Mutating a minibinder against a DUF3014 domain-containing protein

The target is a DUF3014 domain-containing protein from unclassified Roseateles.

Target sequence: MPPIAPAASVPEPAPADPLPPAGVGDALIELLGRKVVASQLRVDDFAHRVVATVDNMDRQQASSRLWPVNPTPDRFTVRQQGGHSYIDPDNGLRYAPLLLLVETVDMAQLADLYRRMYPMLQAAYVELGYPKGRFNDRLLAVVDHLLDAPVPDGPLEVKLPAFDPSVQPPRPWVLYQFADPALESLSAGQKWLLRLGPVNERRIKTRLVQLKRELLAESGSTH

Starting binder sequence: MSRRERRRREYARQAREYAREEVKLLWNLMKEFDEFVAERARDILEEGSDPEEVARQLERRFLEESENFREVWERLEDIEEAYRRR

Predicted complex (target, then binder):
Amino acid sequence: MPPIAPAASVPEPAPADPLPPAGVGDALIELLGRKVVASQLRVDDFAHRVVATVDNMDRQQASSRLWPVNPTPDRFTVRQQGGHSYIDPDNGLRYAPLLLLVETVDMAQLADLYRRMYPMLQAAYVELGYPKGRFNDRLLAVVDHLLDAPVPDGPLEVKLPAFDPSVQPPRPWVLYQFADPALESLSAGQKWLLRLGPVNERRIKTRLVQLKRELLAESGSTH
Amino acid sequence: MSRRERRRREYARQAREYAREEVKLLWNLMKEFDEFVAERARDILEEGSDPEEVARQLERRFLEESENFREVWERLEDIEEAYRRR
């Protein structure tokens, strides 16, 4: 009986023309345009920001200070209904610049840039304390993890602890938790997807599926 | 005990429970970092890894964990400030 062939593995990118670190800004401008890069991206230390962000997505906390994109403008908002707080349907409008970026980027070109950047992404991953890890494997696992996030059917209830009316927390909009403990226990990345609202979450997931397909395509499969 | 006093005790209880969950999150972040440090120590002591490379890994990881810790800590400080009136 012949031995069972090992399952096909996804080889790490090995670009013939790797992107030097000094070229990251120009490459992002070529992919996304100067205005998007200037207004929405943190180009400084970009590879480390990408790696740290991916590494945090399945953990309990993912500080936006580490992200390669600028914070979403304005505050998180809720709507009161019948004594309960729900994520405001208009809260999703805060993400419009990000959603526009995600939906207009050419995924094949993004995947090509990723492959050219891969040596620096892998180096950043090793520097983060994974000397035997492959960032490509980590990225694909995190994409699958994010795709597993639920897409709720209706408005998401959130809560604050009830504060004494004479006592006001300085920033109540950062204290909201999902009222459903099963949702609150999700990873930081999955909870971020939920806070986008279901329409935006589905939009992001559609692009993650397309990105995954491009990442799984072998670099030599296209002639 | 008056209705007003009962409401105040209820508010304080809810804030303490929220704060307890935030402290648990800080504790988990600290445990994850401690385990990371222990693994890096074994890399030096058991596998002969270069201590300067391990030190850079620890520094980089500490910077990441500090940002996550600070974000949780700020939420806890918000709750504490709200109840510091006594």

Every structure and effect on binding described here is computed, not measured.

The first variant is R to Y at position 70, where the arginine sits near a like charge, target R65. With this mutation adopted, the binder is predicted to bind about as before. The tyrosine rests against target R65, so the repulsion it removes probably costs little. The starting binder remains the parent sequence.

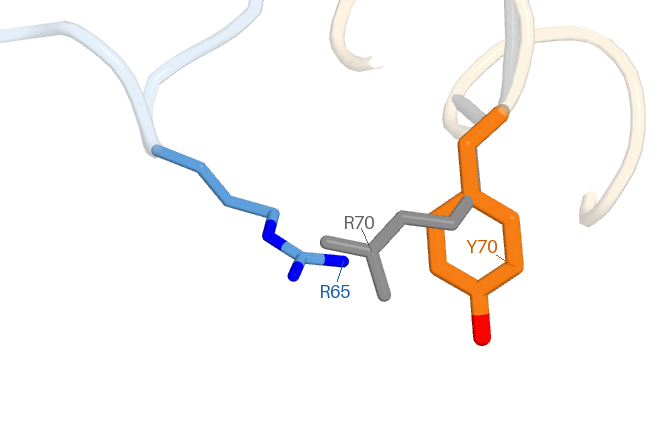
R to Y at position 70 beside target R65, with the old side chain gray, the new one orange and the target blue. Here and below, any dashes link polar atoms that lie close in one sampled model; a bond that most other predictions lack is treated as absent in the text.

Next comes N to S at position 68. The asparagine touches target Q61 and hydrogen bonds to target N56 and the S63 backbone. The serine variant is a far weaker predicted binder than the parent sequence and is dropped. Serine keeps only the Q61 contact, apparently too short for either hydrogen bond, and binder E64 and E65 lose their salt bridges to target R59.

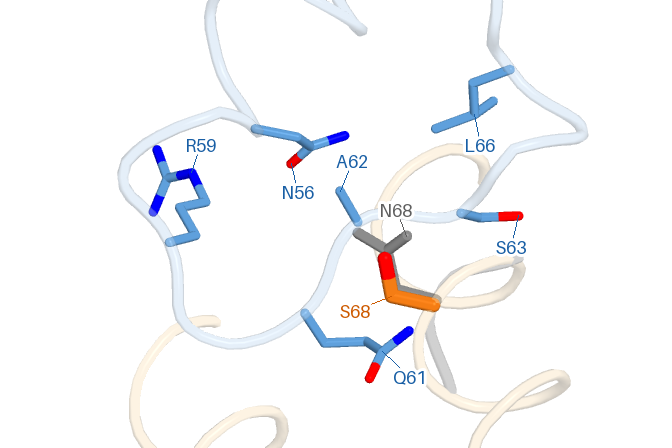
N to S at position 68, with target N56, Q61 and S63.

Another variant combines Q to S at position 14, E to M at 65 and E to D at 71. The old residues respectively hydrogen bond to the target A162 backbone, pair with target R59 and hydrogen bond to target Q61. Were the binder to take on all three, binding would be expected to improve, so this becomes the parent sequence. Binder S14 keeps the backbone bond, M65 has no lasting partner, and D71 hydrogen bonds to target S63 and pairs with target R65. That salt bridge may help, but no mutation is tested alone.

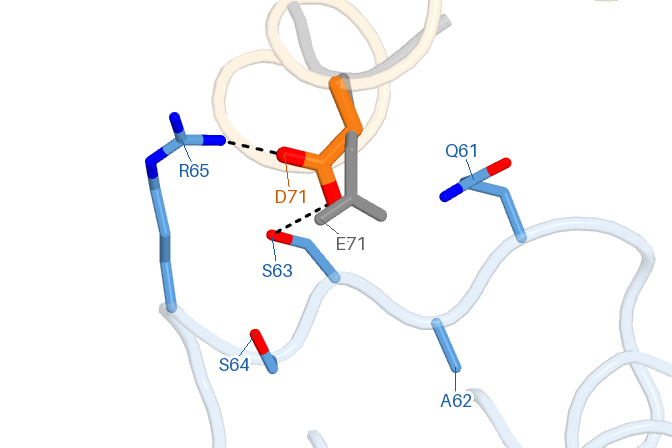
E to D at position 71, with target Q61, S63 and R65.

E to V at position 64 replaces a glutamate lying against target N56, L66 and L128, close to the acidic D55. Adding this mutation should tighten binding, and it joins the parent sequence. Valine touches target L66, and the gain probably comes from putting a nonpolar group beside the leucines while removing a repelled charge.

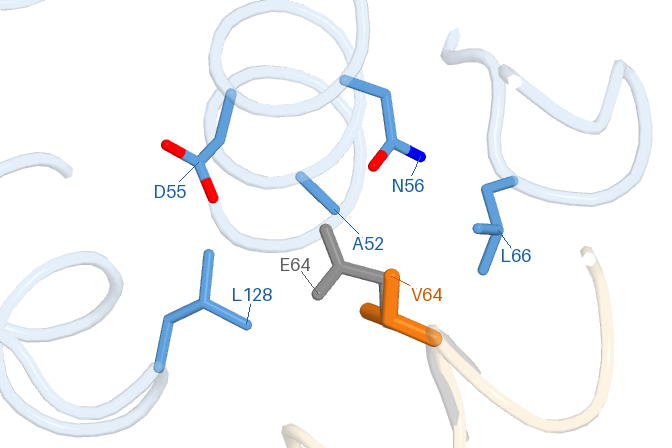
E to V at position 64, with target D55, L66 and L128.

A to V at position 15, V to S at 64, D to Y at 71 and D to Y at 78 come together. The alanine grazes target P161, the valine touches target L66, and the aspartates pair with target R65 and R171. With these in place, the binder is predicted to hold far more loosely, and none is kept. Binder V15 reaches target F163 and both tyrosines find packing partners, but both salt bridges vanish and binder S64 makes only glancing contact. Those losses plausibly outweigh the new packing.

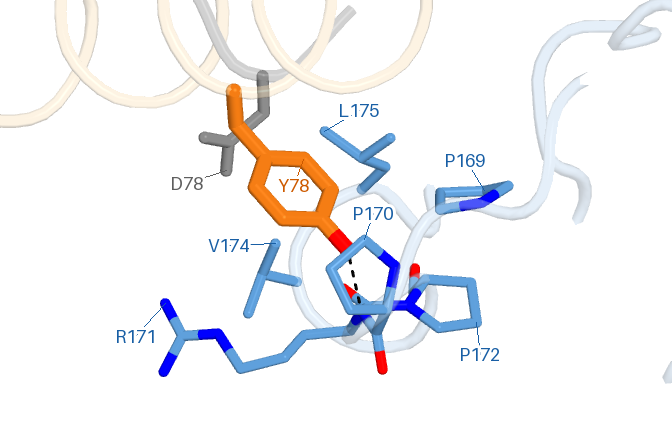
D to Y at position 78, with target R171, V174 and L175.

The next variant carries E to K at position 74, I to T at 79 and Y to D at 83. The old residues respectively pair with target R65, brush target L175 and rest on target F163. Its predicted binding is comparable to that of the parent sequence, which stays. Binder K74 sits near the like charge of target R171, T79 makes scant contact and D83 has no stable partner. These contacts do not explain why the mutations are tolerated.

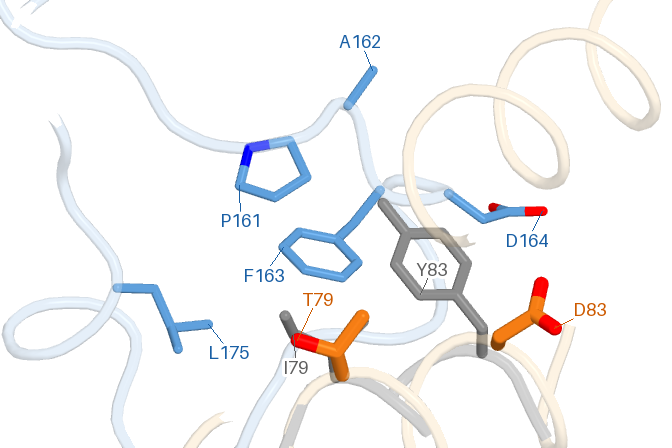
Y to D at position 83 and I to T at 79, with target F163 and L175.

A to S at position 15 alters the residue just within reach of target P161. Were the binder to take it on, essentially no change in binding would be expected, and the alanine stays. Serine only skims target P161, A162 and F163, probably too lightly to matter.

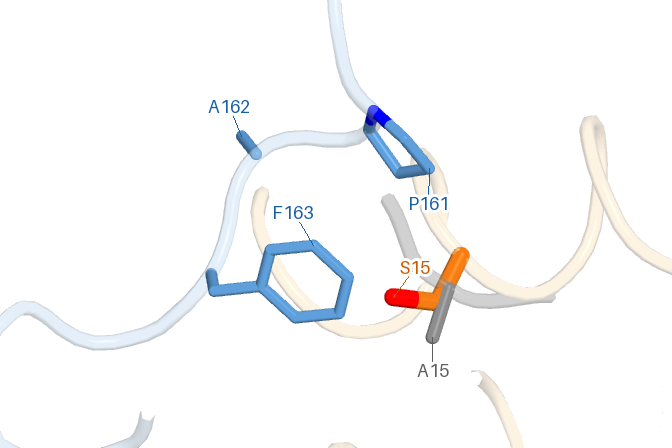
A to S at position 15, with target P161, A162 and F163.

Y to V at position 11 accompanies N to Y at 68 and A to I at 82. The tyrosine covers target A162 through P165, the asparagine bonds to the target S63 backbone, and the alanine touches target P169. Adding these should make binding much weaker, so they are discarded. Binder V11 covers only target F163 and D164, while I82 adds contact with F163. Binder Y68 hydrogen bonds to target N56 but lacks the backbone bond. The losses at 11 or 68 could be responsible.

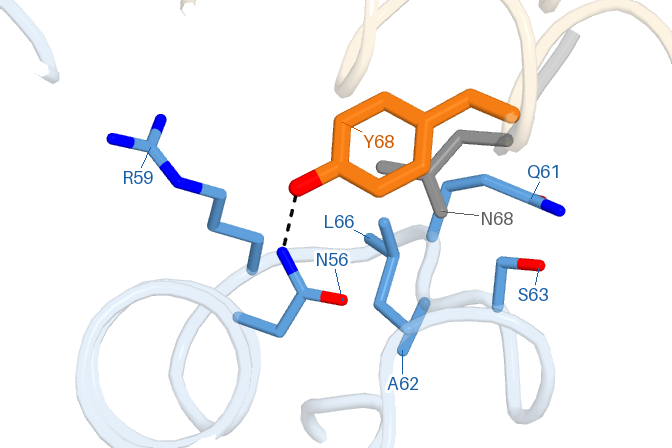
N to Y at position 68, with target N56, Q61 and S63.

S to Q at position 14, D to M at 34 and V to E at 64 follow. The serine bonds to the target A162 backbone, the aspartate has no regular partner, and the valine touches target L66. Once they are adopted, modelled binding is looser, so the parent sequence stands. Contacts at these positions hardly change, but the earlier single mutation at 64 makes the returning glutamate the likeliest cause.

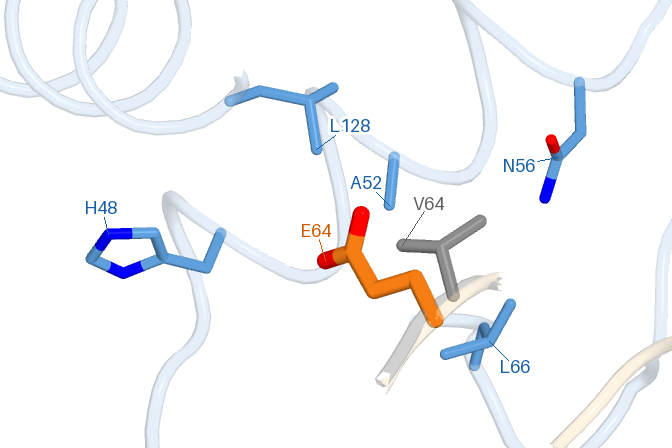
V to E at position 64, with target N56, L66 and L128.

A to W at position 15 greatly enlarges the side chain bordering target P161. The tryptophan variant roughly matches the parent sequence in predicted binding and is not kept. The ring only grazes target P161 and F163, suggesting that bulk alone does not produce a close fit.

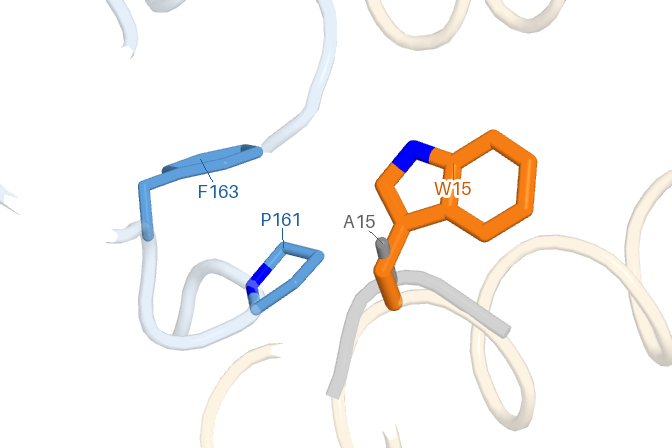
A to W at position 15, with target P161 and F163.

S to A at position 49 changes a binder loop residue with no persistent target contact. Were it adopted, predicted binding would be about the same, so the serine remains. Alanine does not engage the target either, which likely explains the result.

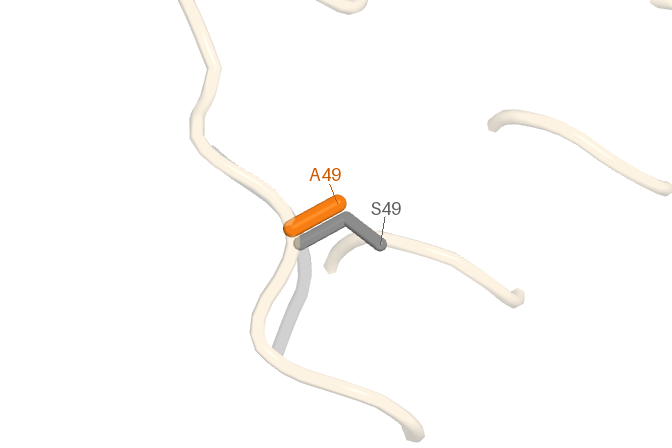
S to A at position 49, with no target residue near enough to draw.

Another variant has Y to F at position 18, F to L at 36, R to K at 60 and R to D at 70. Binder Y18 bonds to the target L175 backbone, F36 touches target G129, R60 engages target D45 and H48, and R70 lies against target R65. Adding these should leave binding much the same, and none is retained. Binder F18 loses the hydrogen bond but spreads along target K159 through P161, and L36 keeps the G129 contact. Binder K60 pairs with target E127 instead, while D70 scarcely reaches target R65. Gains and losses may cancel.

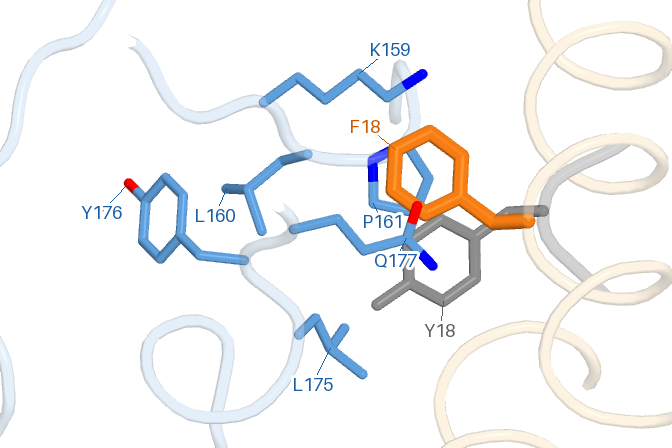
Y to F at position 18, with target K159, L160, P161, L175 and Q177.

I to V at position 79 shortens a side chain that brushes target L175. With valine in place, the binder is expected to bind as before, and the parent sequence is unchanged. Valine settles against target F163 and L175, but binder Y83 leaves F163, perhaps offsetting the gain.

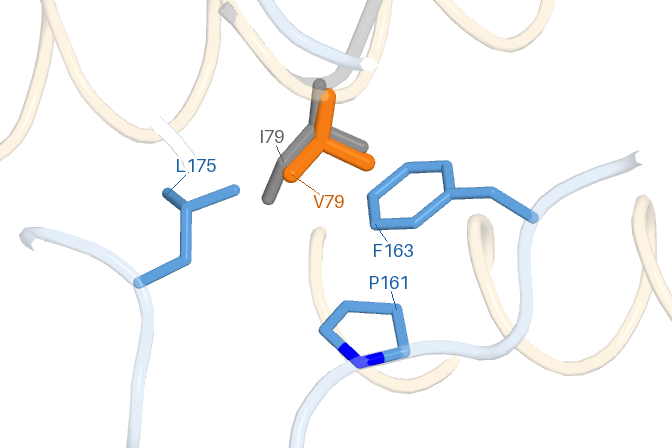
I to V at position 79, with target F163 and L175.

A to L at position 15, D to A at 34, N to K at 68 and I to V at 79 are then combined. Binder A15 and I79 lightly touch target P161 and L175, D34 has no steady partner, and N68 touches target Q61 and bonds to the S63 backbone. This variant is a stronger predicted binder and becomes the parent sequence. Binder L15 fits against target P161 and F163, V79 meets target L175, and A34 stays unengaged. Binder K68 hydrogen bonds to target N56 and the Q61 backbone, despite the like charge of target R59 nearby. Since the valine alone makes little difference, the leucine and lysine are plausible contributors, though neither is isolated.

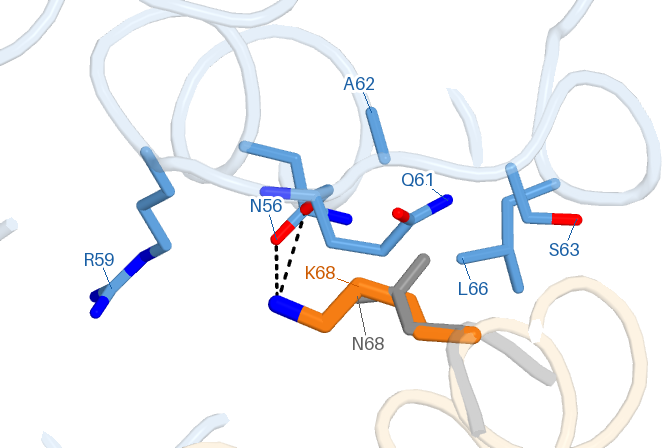
N to K at position 68, with target N56, R59, Q61 and A62.

V to Y at position 72 replaces a small side chain resting on target Q61. Adding this mutation should weaken binding greatly, and it is rejected. The tyrosine finds no stable contact, and binder Y11 loses its packing against target A162, F163 and P165. The ring may fit poorly enough to shift the binder.

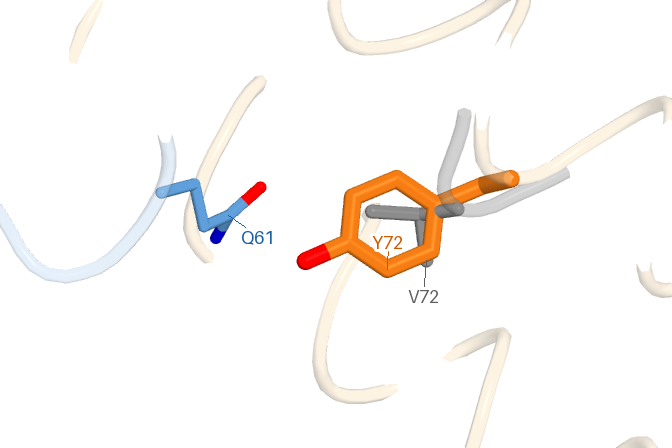
V to Y at position 72, with target Q61.

The best design carries S14, L15, A34, V64, M65, K68, D71 and V79, and is predicted to bind far better than the start.

Final sequence: MSRRERRRREYARSLREYAREEVKLLWNLMKEFAEFVAERARDILEEGSDPEEVARQLERRFLVMSEKFRDVWERLEDVEEAYRRR

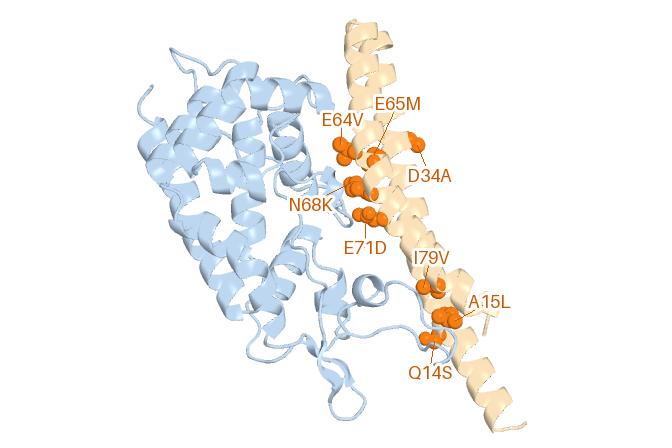
The final complex, with the target pale blue, the binder pale orange and side chains that differ from the start as orange spheres.

Against this target, the predictions favor compact nonpolar side chains at binder positions 64 and 72, facing target L66 and Q61. Position 68 appears to need a polar side chain that bonds to the backbone of the target's Q61 to S63 loop, as asparagine and lysine do. Evidence from combined mutations, which is less certain, favors aspartates at 71 and 78 opposite target R65 and R171, with tyrosine at 11 and leucine at 15 along target P161 through P165. The predictions disfavor glutamate at 64, serine at 68 and tyrosine at 72, while positions 15, 49, 70 and 79 tolerate the single mutations tried.